The target was a DUF2199 domain-containing protein from Xanthomonadaceae, possibly a single domain of it: MKAAMSGETMLPCSCCGELVALSDMEYSFTFPDAYHALDNAARCAPDTFCDANFCAIGGGQLFVRGVIPLPVEGGGDYCIGAWVELVEHDWRLARMMWDEPGNDRVPEFAGTLANHIPRVYEFSTLGLELRVQLHDDTRPTFRLLDSGHPLEDEQRQGITPHRAAFFTGLPDLD

The starting binder was a nanobody of 113 residues: DVQLVESGGGLVQPGGSLRLSCAASESDFSTRSMAWYRQGPGEQRELVAVIQALGITDYADSVKGRFTISRDNAKNMVYLLMSNLRPEDTAVYYCNRGKSGPWGQGTQVTVSS

Predicted structure:
């Protein structure tokens, strides 16, 4: 029997009946896949940048960083930090509103997932259709549309603590 | 609501080919991903192939290299070209946008000698 370490929570898992240690760590992408794929020369091109929250690639691709919350059995969310591609209007709106109050009143807008989550699903997560909700004082949240991909099933139904621990154990993305 | 009509199924020998068609009546067809699913005898319905609105495709490992999904947005059609068919491909095939019904009646594909 494994005792809980400092900063870990022991949750019963309905899938196996065992207590599962769960850390607070988040599985997160540093870059949209399109930016990650650029060589150094392309990253230095005009109108190309990637900071902690926003990314633009000179050919007109525009991205925002946020989270995909997955509800966890027993309470709370496991969040996957990810990037979403936006049309220009919504990208500029997100930038304009970023440090302003009233983000909760901005209607959800469309986006597509800009990261492939490796080694988890048979189908790629890249390009999954979703809605972006801006928030005051926290990162945007992403809600996947039903397109048949199992990641949407997991977001809608929730995941077990064992499944959350699985995500935590995935290799570094950068 | 979406009306989905699958067709093109039939009986084929192993190694054979079939082309399935899906007619969709939904007005937002061209803005969403579409997919083919299949359900074998006594099995759960499984995702087989996906095509995004802009044409990017993905496939289940079991059919990769043998099946090709395509779409014609002008006609609101989705297709599945199945090549080198195997007995384990025997199933009722369905198209849908997602998993949240309604489902069409499907089209039966039977691969048998």
């Amino acid at each position: 029997m494994k005792a809980a370490m400092s900063g870990e929570t022991m949750l019963p898992c309905s899938c196996c009946g065992e207590l599962v240690a769960l850390s607070d760590m988040e599985y997160s992408f540093t870059f949209p896949d399109a930016y990650h794929a650029l060589d150094n020369a392309a990253r230095c091109a005009p109108d190309t940048f990637c900071d902690a929250n926003f990314c633009a690639i000179g050919g007109g691709q525009l991205f925002v960083r946020g989270v995909i919350p997955l509800p966890v059995e027993g309470g709370g969310d496991y969040c996957i930090g990810a990037w979403v591609e936006l049309v220009e209007h919504d990208w500029r709106l997100a930038r304009m509103m970023w440090d302003e109050p009233g983000n909760d009143r901005v209607p959800e807008f469309a986006g597509t997932l800009a990261n492939h989550i490796p080694r988890v699903y048979e189908f790629s997560t890249l390009g999954l259709e979703l809605r972006v909700q801006l928030h005051d004082d926290t990162r945007p949240t992403f809600r996947l549309l039903d397109s048949g991909h199992p990641l949407e099933d997991e977001q809608r139904q929730g995941i077990t603590p064992h499944r959350a621990a699985f995500f935590t154990g995935l290799p570094d993305l950068d | 609501d979406v009306q989905l009509v699958e067709s093109g199924g039939g009986l084929v020998q192993p190694g054979g080919s079939l082309r399935l068609s899906c007619a969709a009546s939904e007005s937002d067809f061209s803005t969403r991903s579409m997919a083919w699913y299949r359900q074998g005898p006594g099995e759960q319905r499984e995702l087989v192939a996906v095509i995004q609105a802009l044409g990017i495709t993905d496939y289940a490992d079991s059919v990769k290299g043998r099946f090709t999904i395509s779409r014609d947005n002008a006609k609101n059609m989705v297709y599945l070209l199945m090549s080198n068919l195997r007995p384990e491909d025997t199933a009722v095939y369905y198209c849908n946008r997602g998993k949240s019904g309604p489902w069409g009646q499907g089209t039966q594909v039977t691969v048998s000698s």

The site ran from the target's loop at Glu122 to Leu126, through the strand bearing Gly127 to Glu129, to a second loop around Asp146 and the helix after it. Every structure and every change in binding here came from a computer's assessment of predicted complexes, with nothing measured. Residues are numbered sequentially along each chain, not by an antibody scheme.

At the start, the nanobody's Leu47, Val50, Asp58 and Ala60 surrounded the target's Phe123. In CDR1, Arg32 and Ser33 met the target's Glu129, and in CDR3, Lys99 and Ser100 held the target's Asp146, with Lys99 also reaching Asp153. Each step altered the best binder so far, the incumbent, and was compared with it.

We began in CDR2, where the glutamine 52 to arginine variant was predicted to engage the target more strongly than the starting design did. Glutamine had hydrogen-bonded to the backbone of the target's Leu126 and rested on Gly127. Arginine gave up that bond and lay along both Gly127 and Leu128. Around it, the binder's Ala53 gained a backbone hydrogen bond to the target's Glu129, Leu54 reached Thr112, and Ile56 reached Leu126. The longer side chain seemed to settle the whole loop against the target, and this variant became the incumbent.

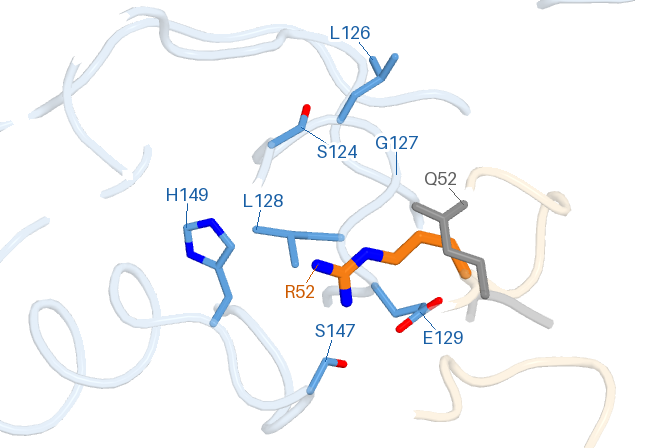
Glutamine 52 to arginine, with the old side chain in gray, the new one in orange, and target residues including Leu126, Gly127 and Leu128 in blue. In every panel, a dashed line is a polar contact in that particular model; the text follows the consensus of the predictions, so the two can differ.

Consider next arginine 52 to lysine, which greatly worsened predicted binding. Lysine kept the charge and the contact with the target's Gly127, but left Leu128 and bonded to the backbone of Ser124 and Leu126. The binder's Ala53 lost its bond to the target's Glu129. Charge alone was apparently insufficient, and arginine's reach and flat guanidinium group may have mattered.

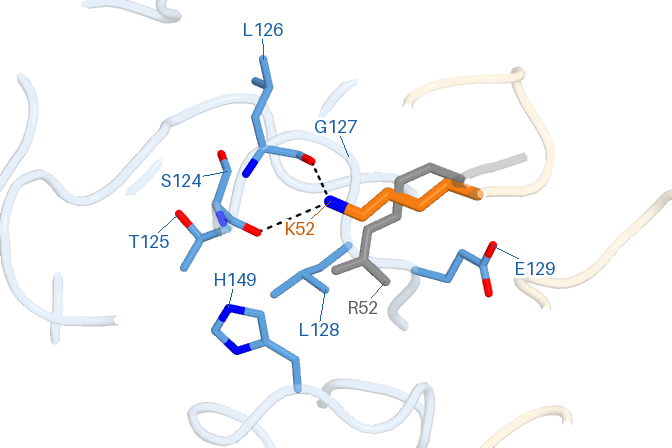
Arginine 52 to lysine, beside the target's Ser124, Leu126, Gly127 and Leu128.

For modelled binding, tyrosine 59 to methionine was neutral. Both side chains at this CDR2 position only grazed the target's Phe123, so there was probably little to gain or lose. Tyrosine stayed.

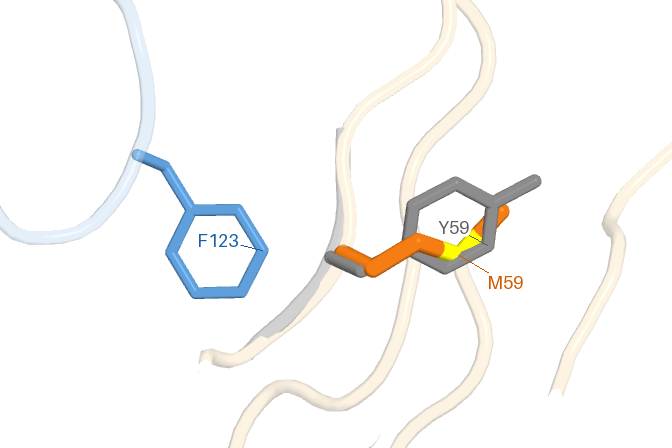
Tyrosine 59 to methionine, near the target's Phe123.

In CDR3, the glycine 98 to arginine variant was predicted to bind far more weakly than the incumbent. Glycine had sat lightly against the target's Asp146, Ser147 and Gly148. Arginine pressed on Asp146 without forming a salt bridge, while the binder's Arg52 picked up a bond to the target's Ser124 backbone. Those added contacts did not explain the loss, though the loop may have needed glycine's small size or flexibility.

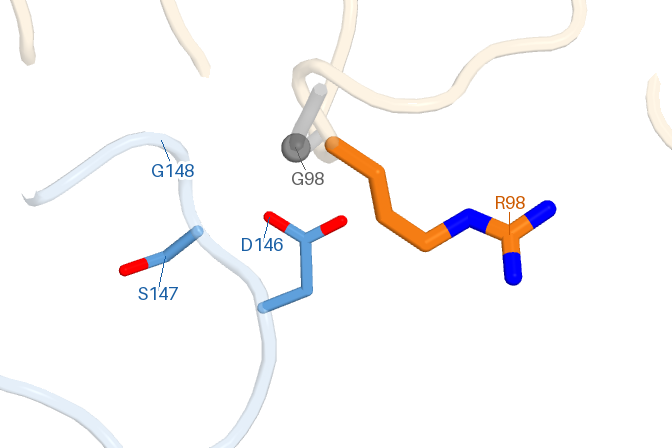
Glycine 98 to arginine, with the target's Asp146, Ser147 and Gly148.

Then take glycine 98 to lysine, which also worsened predicted binding, though less severely. Lysine likewise leaned on the target's Asp146 without pairing with its charge. The binder's Lys99 came away from the target's Gly148, and Asp61 from Glu122. A long side chain here seemed to disturb the fit, and glycine was retained.

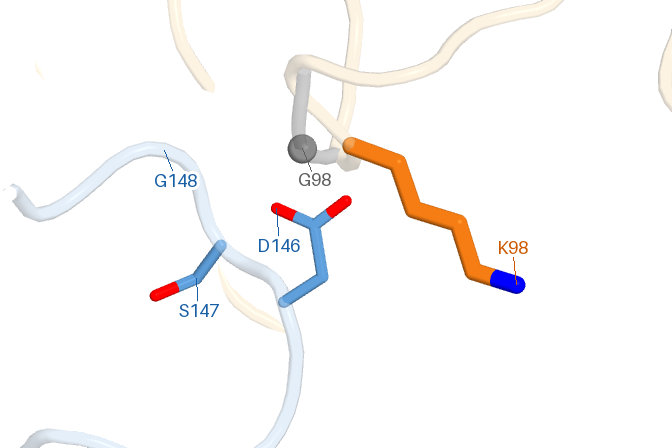
Glycine 98 to lysine, facing the target's Asp146, Ser147 and Gly148.

Together, arginine 52 to tyrosine and arginine 97 to histidine were highly detrimental to computed binding. Arg52 had lain on the target's Gly127 and Leu128, while Arg97, in CDR3, had only skimmed Asp146 to Gly148. The variant could not be placed reliably on the target, leaving no new contacts to read and no way to divide the blame.

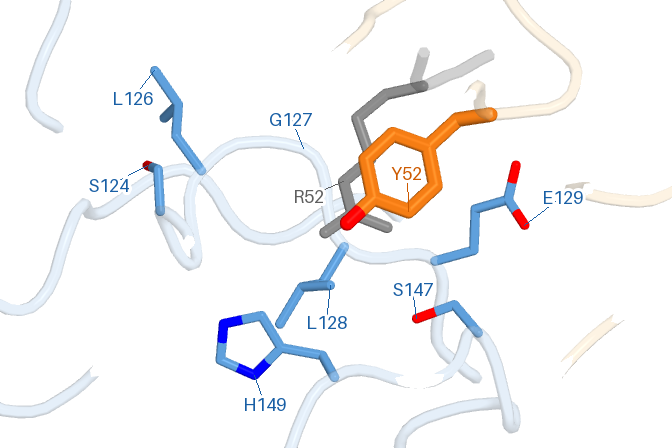
Arginine 52 to tyrosine, with the target's Leu126, Gly127, Leu128 and Glu129.

The serine 33 to tyrosine variant was expected to engage the target much less strongly than the incumbent did. This CDR1 serine had hydrogen-bonded to the target's Glu129 through both backbone and side chain. With tyrosine, no dependable arrangement of the complex emerged. A bulky ring plausibly could not fit where a small hydroxyl had.

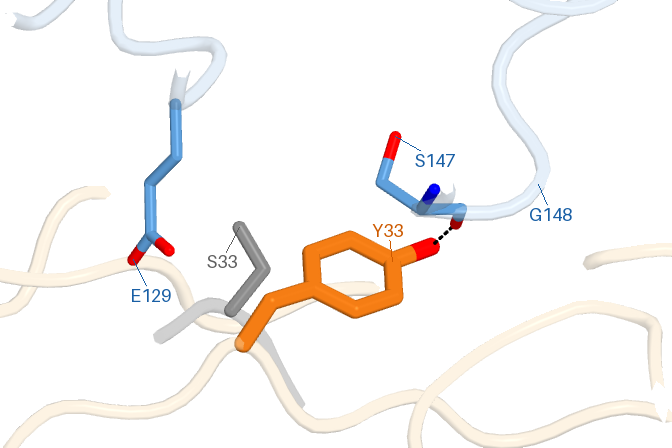
Serine 33 to tyrosine, near the target's Glu129, Ser147 and Gly148.

Now consider serine 100 to arginine, which improved predicted binding. Serine had bonded to the target's Asp146 through backbone and side chain. Arginine preserved the backbone bond, packed against Asp146 and Arg156, and formed salt bridges with Asp146 and Glu152. Its reach into this acidic patch apparently outweighed any repulsion from the target's Arg156. It joined Arg52 in the new incumbent.

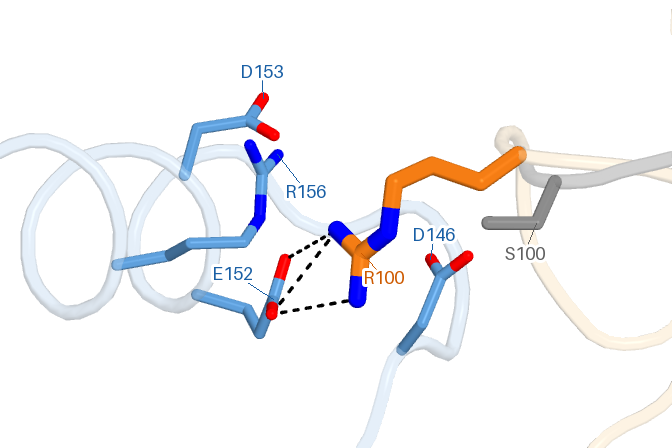
Serine 100 to arginine, among the target's Asp146, Glu152, Asp153 and Arg156.

Next door, lysine 99 to arginine was neutral for modelled binding. Either residue made the backbone bond to the target's Asp146, the contact with Gly148 and the salt bridge with Asp153. The binder's Arg52 traded its contact with the target's Leu128 for a bond to the Ser147 backbone. Either long cation seemed to serve at position 99, and lysine remained.

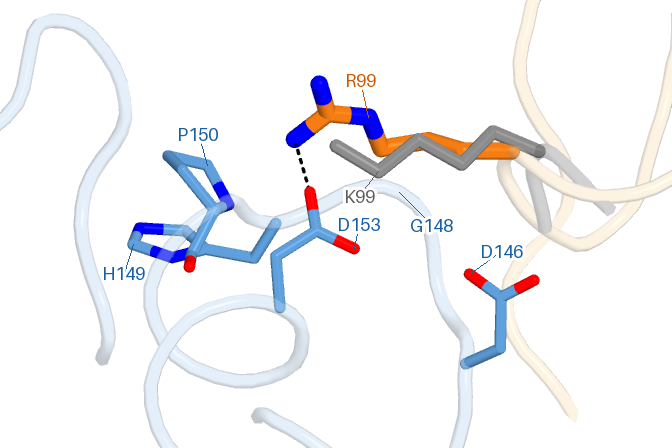
Lysine 99 to arginine, with the target's Asp146, Gly148 and Asp153.

Back in CDR2, the aspartate 58 to glutamate variant was predicted to bind less strongly than the incumbent. Glutamate still touched the target's Phe123 and bonded to the Ser124 backbone, even adding packing on Ser124. But the binder's Arg52 lost Gly127 and Leu128 on the target, and Ala60 lost Phe123. The extra methylene may have pushed the neighbors away, so aspartate was kept.

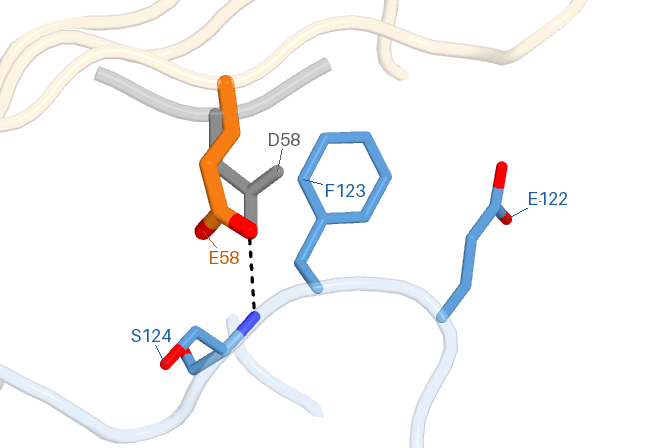
Aspartate 58 to glutamate, against the target's Glu122, Phe123 and Ser124.

Consider serine 33 to aspartate, which sharply worsened predicted binding. Serine's hydrogen bonds to the target's Glu129 vanished, and one negative charge now sat against another. The binder's Arg32 also lost its hold on the target's Leu145 and Asp146, and Arg52 left Gly127. Repulsion was the likely cause, and together with the tyrosine result it suggested a need for a small, uncharged hydrogen-bond donor.

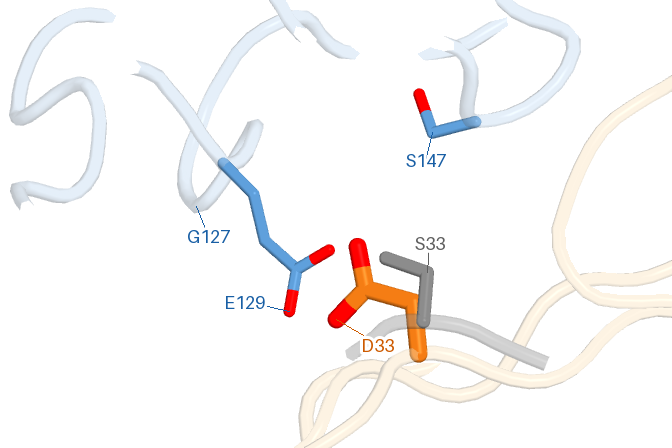
Serine 33 to aspartate, beside the target's Gly127, Glu129 and Ser147.

For computed binding, arginine 52 to isoleucine was severely detrimental. Arginine's packing along the target's Gly127 and Leu128 gave way to a complex with no trustworthy pose. A short, branched hydrocarbon presumably offered neither the reach nor the polar tip that suited this spot. Arg52 stayed.

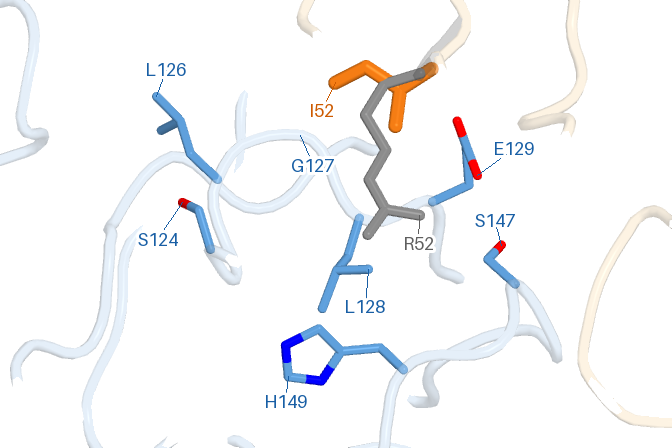
Arginine 52 to isoleucine, laid onto the earlier design's pose near the target's Leu126, Gly127 and Leu128.

The leucine 54 to serine variant was predicted to engage the target about as strongly as the incumbent did. Leucine had rested on the target's Thr112, whereas serine made no lasting contact. That bit of CDR2 packing seemed to contribute little, and the incumbent was unchanged.

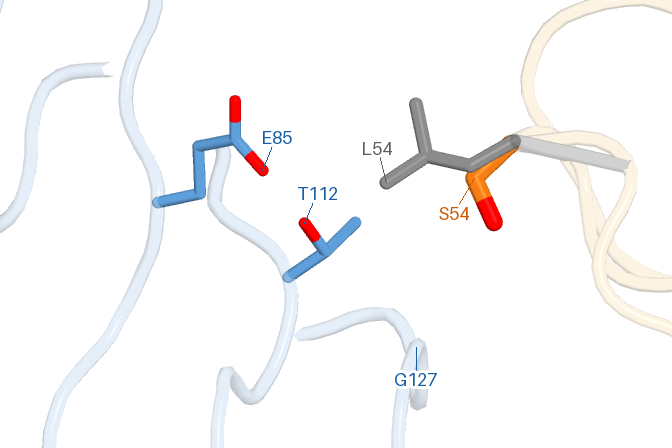
Leucine 54 to serine, with the target's Glu85, Thr112 and Gly127.

Take the pair leucine 54 to tyrosine and arginine 100 to tyrosine, which worsened modelled binding by a wide margin. Tyr54 lost the target's Thr112, and the adjacent Ala53 lost its bond to Glu129. Tyr100 kept the backbone bond to the target's Asp146 and the packing on Asp146 and Arg156, but exchanged the salt bridges for hydrogen bonds to Asp153 and Gln157. Either change could have been responsible, and neither was kept.

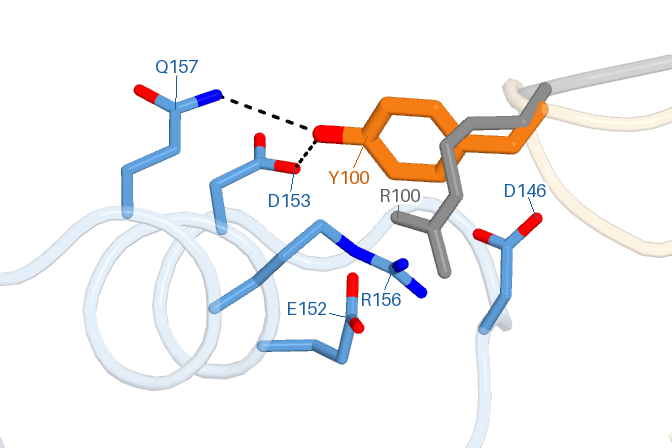
Arginine 100 to tyrosine, among the target's Asp146, Asp153, Arg156 and Gln157.

On its own, arginine 100 to phenylalanine was detrimental to predicted binding. The ring preserved the packing on the target's Asp146 and Arg156, and the backbone bond survived, but the salt bridges went. The binder's Lys99 also now lay near the like charge of the target's Arg156. A nonpolar ring seemed a poor partner for so charged a surface, and arginine remained.

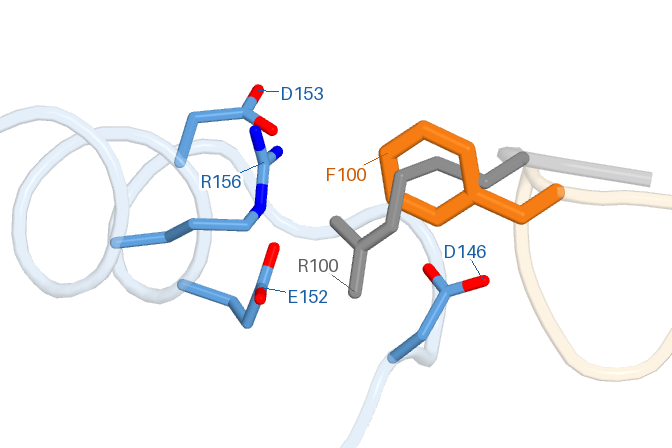
Arginine 100 to phenylalanine, with the target's Asp146, Glu152 and Arg156.

The variant combining alanine 53 to serine with leucine 54 to isoleucine was predicted to bind more strongly than the incumbent. Alanine had bonded to the target's Glu129 only through its backbone, and serine added a side-chain hydrogen bond and packing there. Isoleucine kept the target's Thr112 and also reached Gly127, while Arg52 gained a bond to the Ser147 backbone. A hydroxyl suits a carboxylate, but neither change was tested alone, so the credit belonged to the pair. Both entered the incumbent.

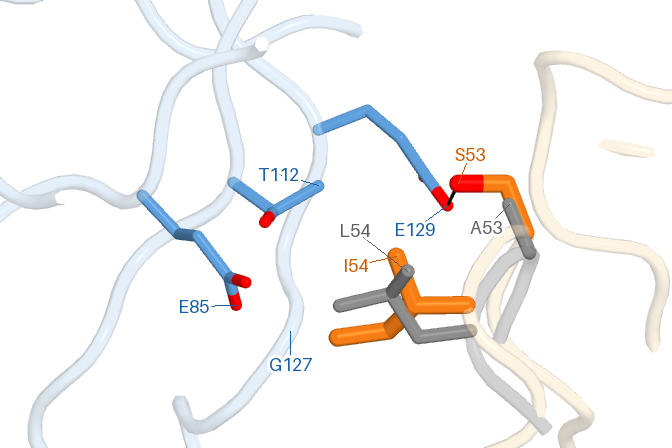
Alanine 53 to serine and leucine 54 to isoleucine, with the target's Thr112, Gly127 and Glu129.

On that background, consider arginine 100 to asparagine, which left predicted binding about the same. Asparagine gave up the salt bridge with the target's Glu152 and the contact with Arg156, but held Asp146 through backbone and side chain. The binder's Arg52 lost its bond to the target's Ser147, and Asp61 its packing on Glu122. A positive charge thus appeared dispensable, perhaps offset by the new bond and relief from repulsion. Serine had also bonded to Asp146, however, so the contacts did not fully explain this tie. Arginine stayed.

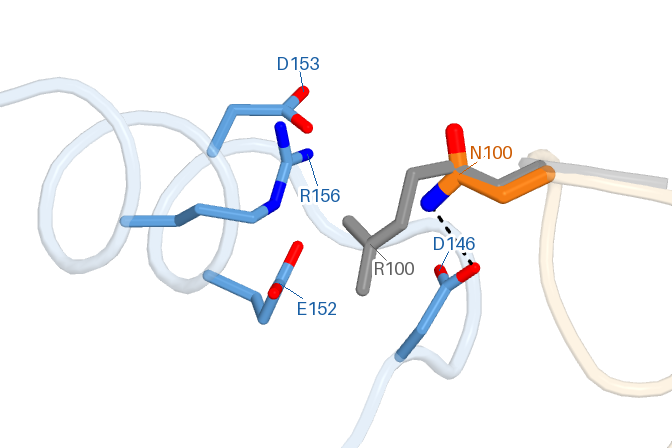
Arginine 100 to asparagine, near the target's Asp146, Glu152 and Arg156.

For modelled binding, tyrosine 59 to lysine was neutral. Like tyrosine and methionine, lysine only brushed the target's Phe123, and the binder's Asp61 slipped off Glu122 at no evident cost. The position seemed peripheral, and tyrosine was retained.

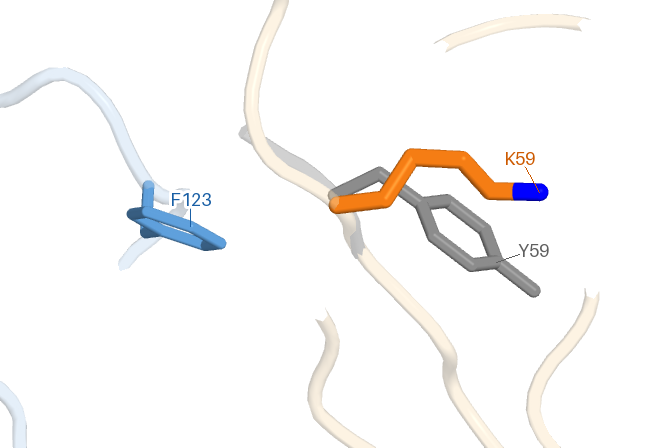
Tyrosine 59 to lysine, beside the target's Phe123.

The best design overall therefore carried glutamine 52 to arginine, alanine 53 to serine, leucine 54 to isoleucine and serine 100 to arginine. It was predicted to bind far better than the start, with a confidently modelled interface.

Its sequence was: DVQLVESGGGLVQPGGSLRLSCAASESDFSTRSMAWYRQGPGEQRELVAVIRSIGITDYADSVKGRFTISRDNAKNMVYLLMSNLRPEDTAVYYCNRGKRGPWGQGTQVTVSS

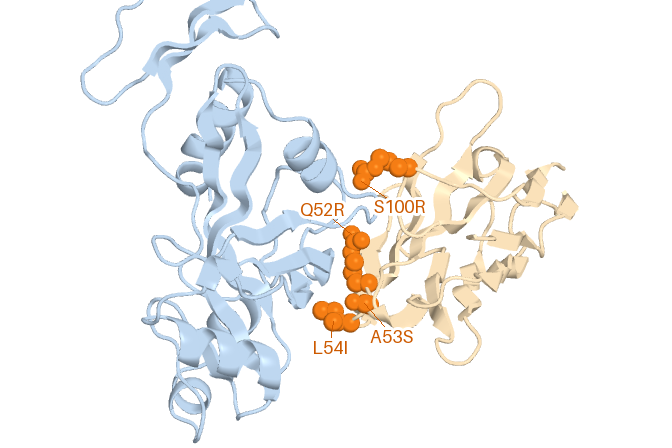
The whole final complex, with the target in pale blue, the binder in pale orange, and the side chains that differ from the start as orange spheres.

So what did this target want from a binder? Along its strand, the predictions favored small hydroxyl side chains facing Glu129, namely Ser33 and, in partnership with Ile54, Ser53. They favored arginine at binder position 52, lying over the target's Gly127. Around the target's Phe123, the modelled interface retained the binder's Leu47, Val50 and Ala60, all untested, and preferred the short Asp58 to glutamate.

At the target's acidic patch, the predictions favored backbone bonds to Asp146 from binder positions 99 and 100. Position 99 took lysine or arginine to pair with the target's Asp153, and position 100 took arginine or asparagine, with glycine preferred at 98. Position 59 tolerated both replacements tried, and position 54 could give up its packing with little predicted effect.

The predictions argued against bulk or negative charge at binder position 33, lysine or isoleucine at 52, a longer acid at 58, long cations at 98 and phenylalanine at 100. Keeping a charge or adding a contact was no guarantee, and the changes they favored generally left the neighboring residues seated against the target.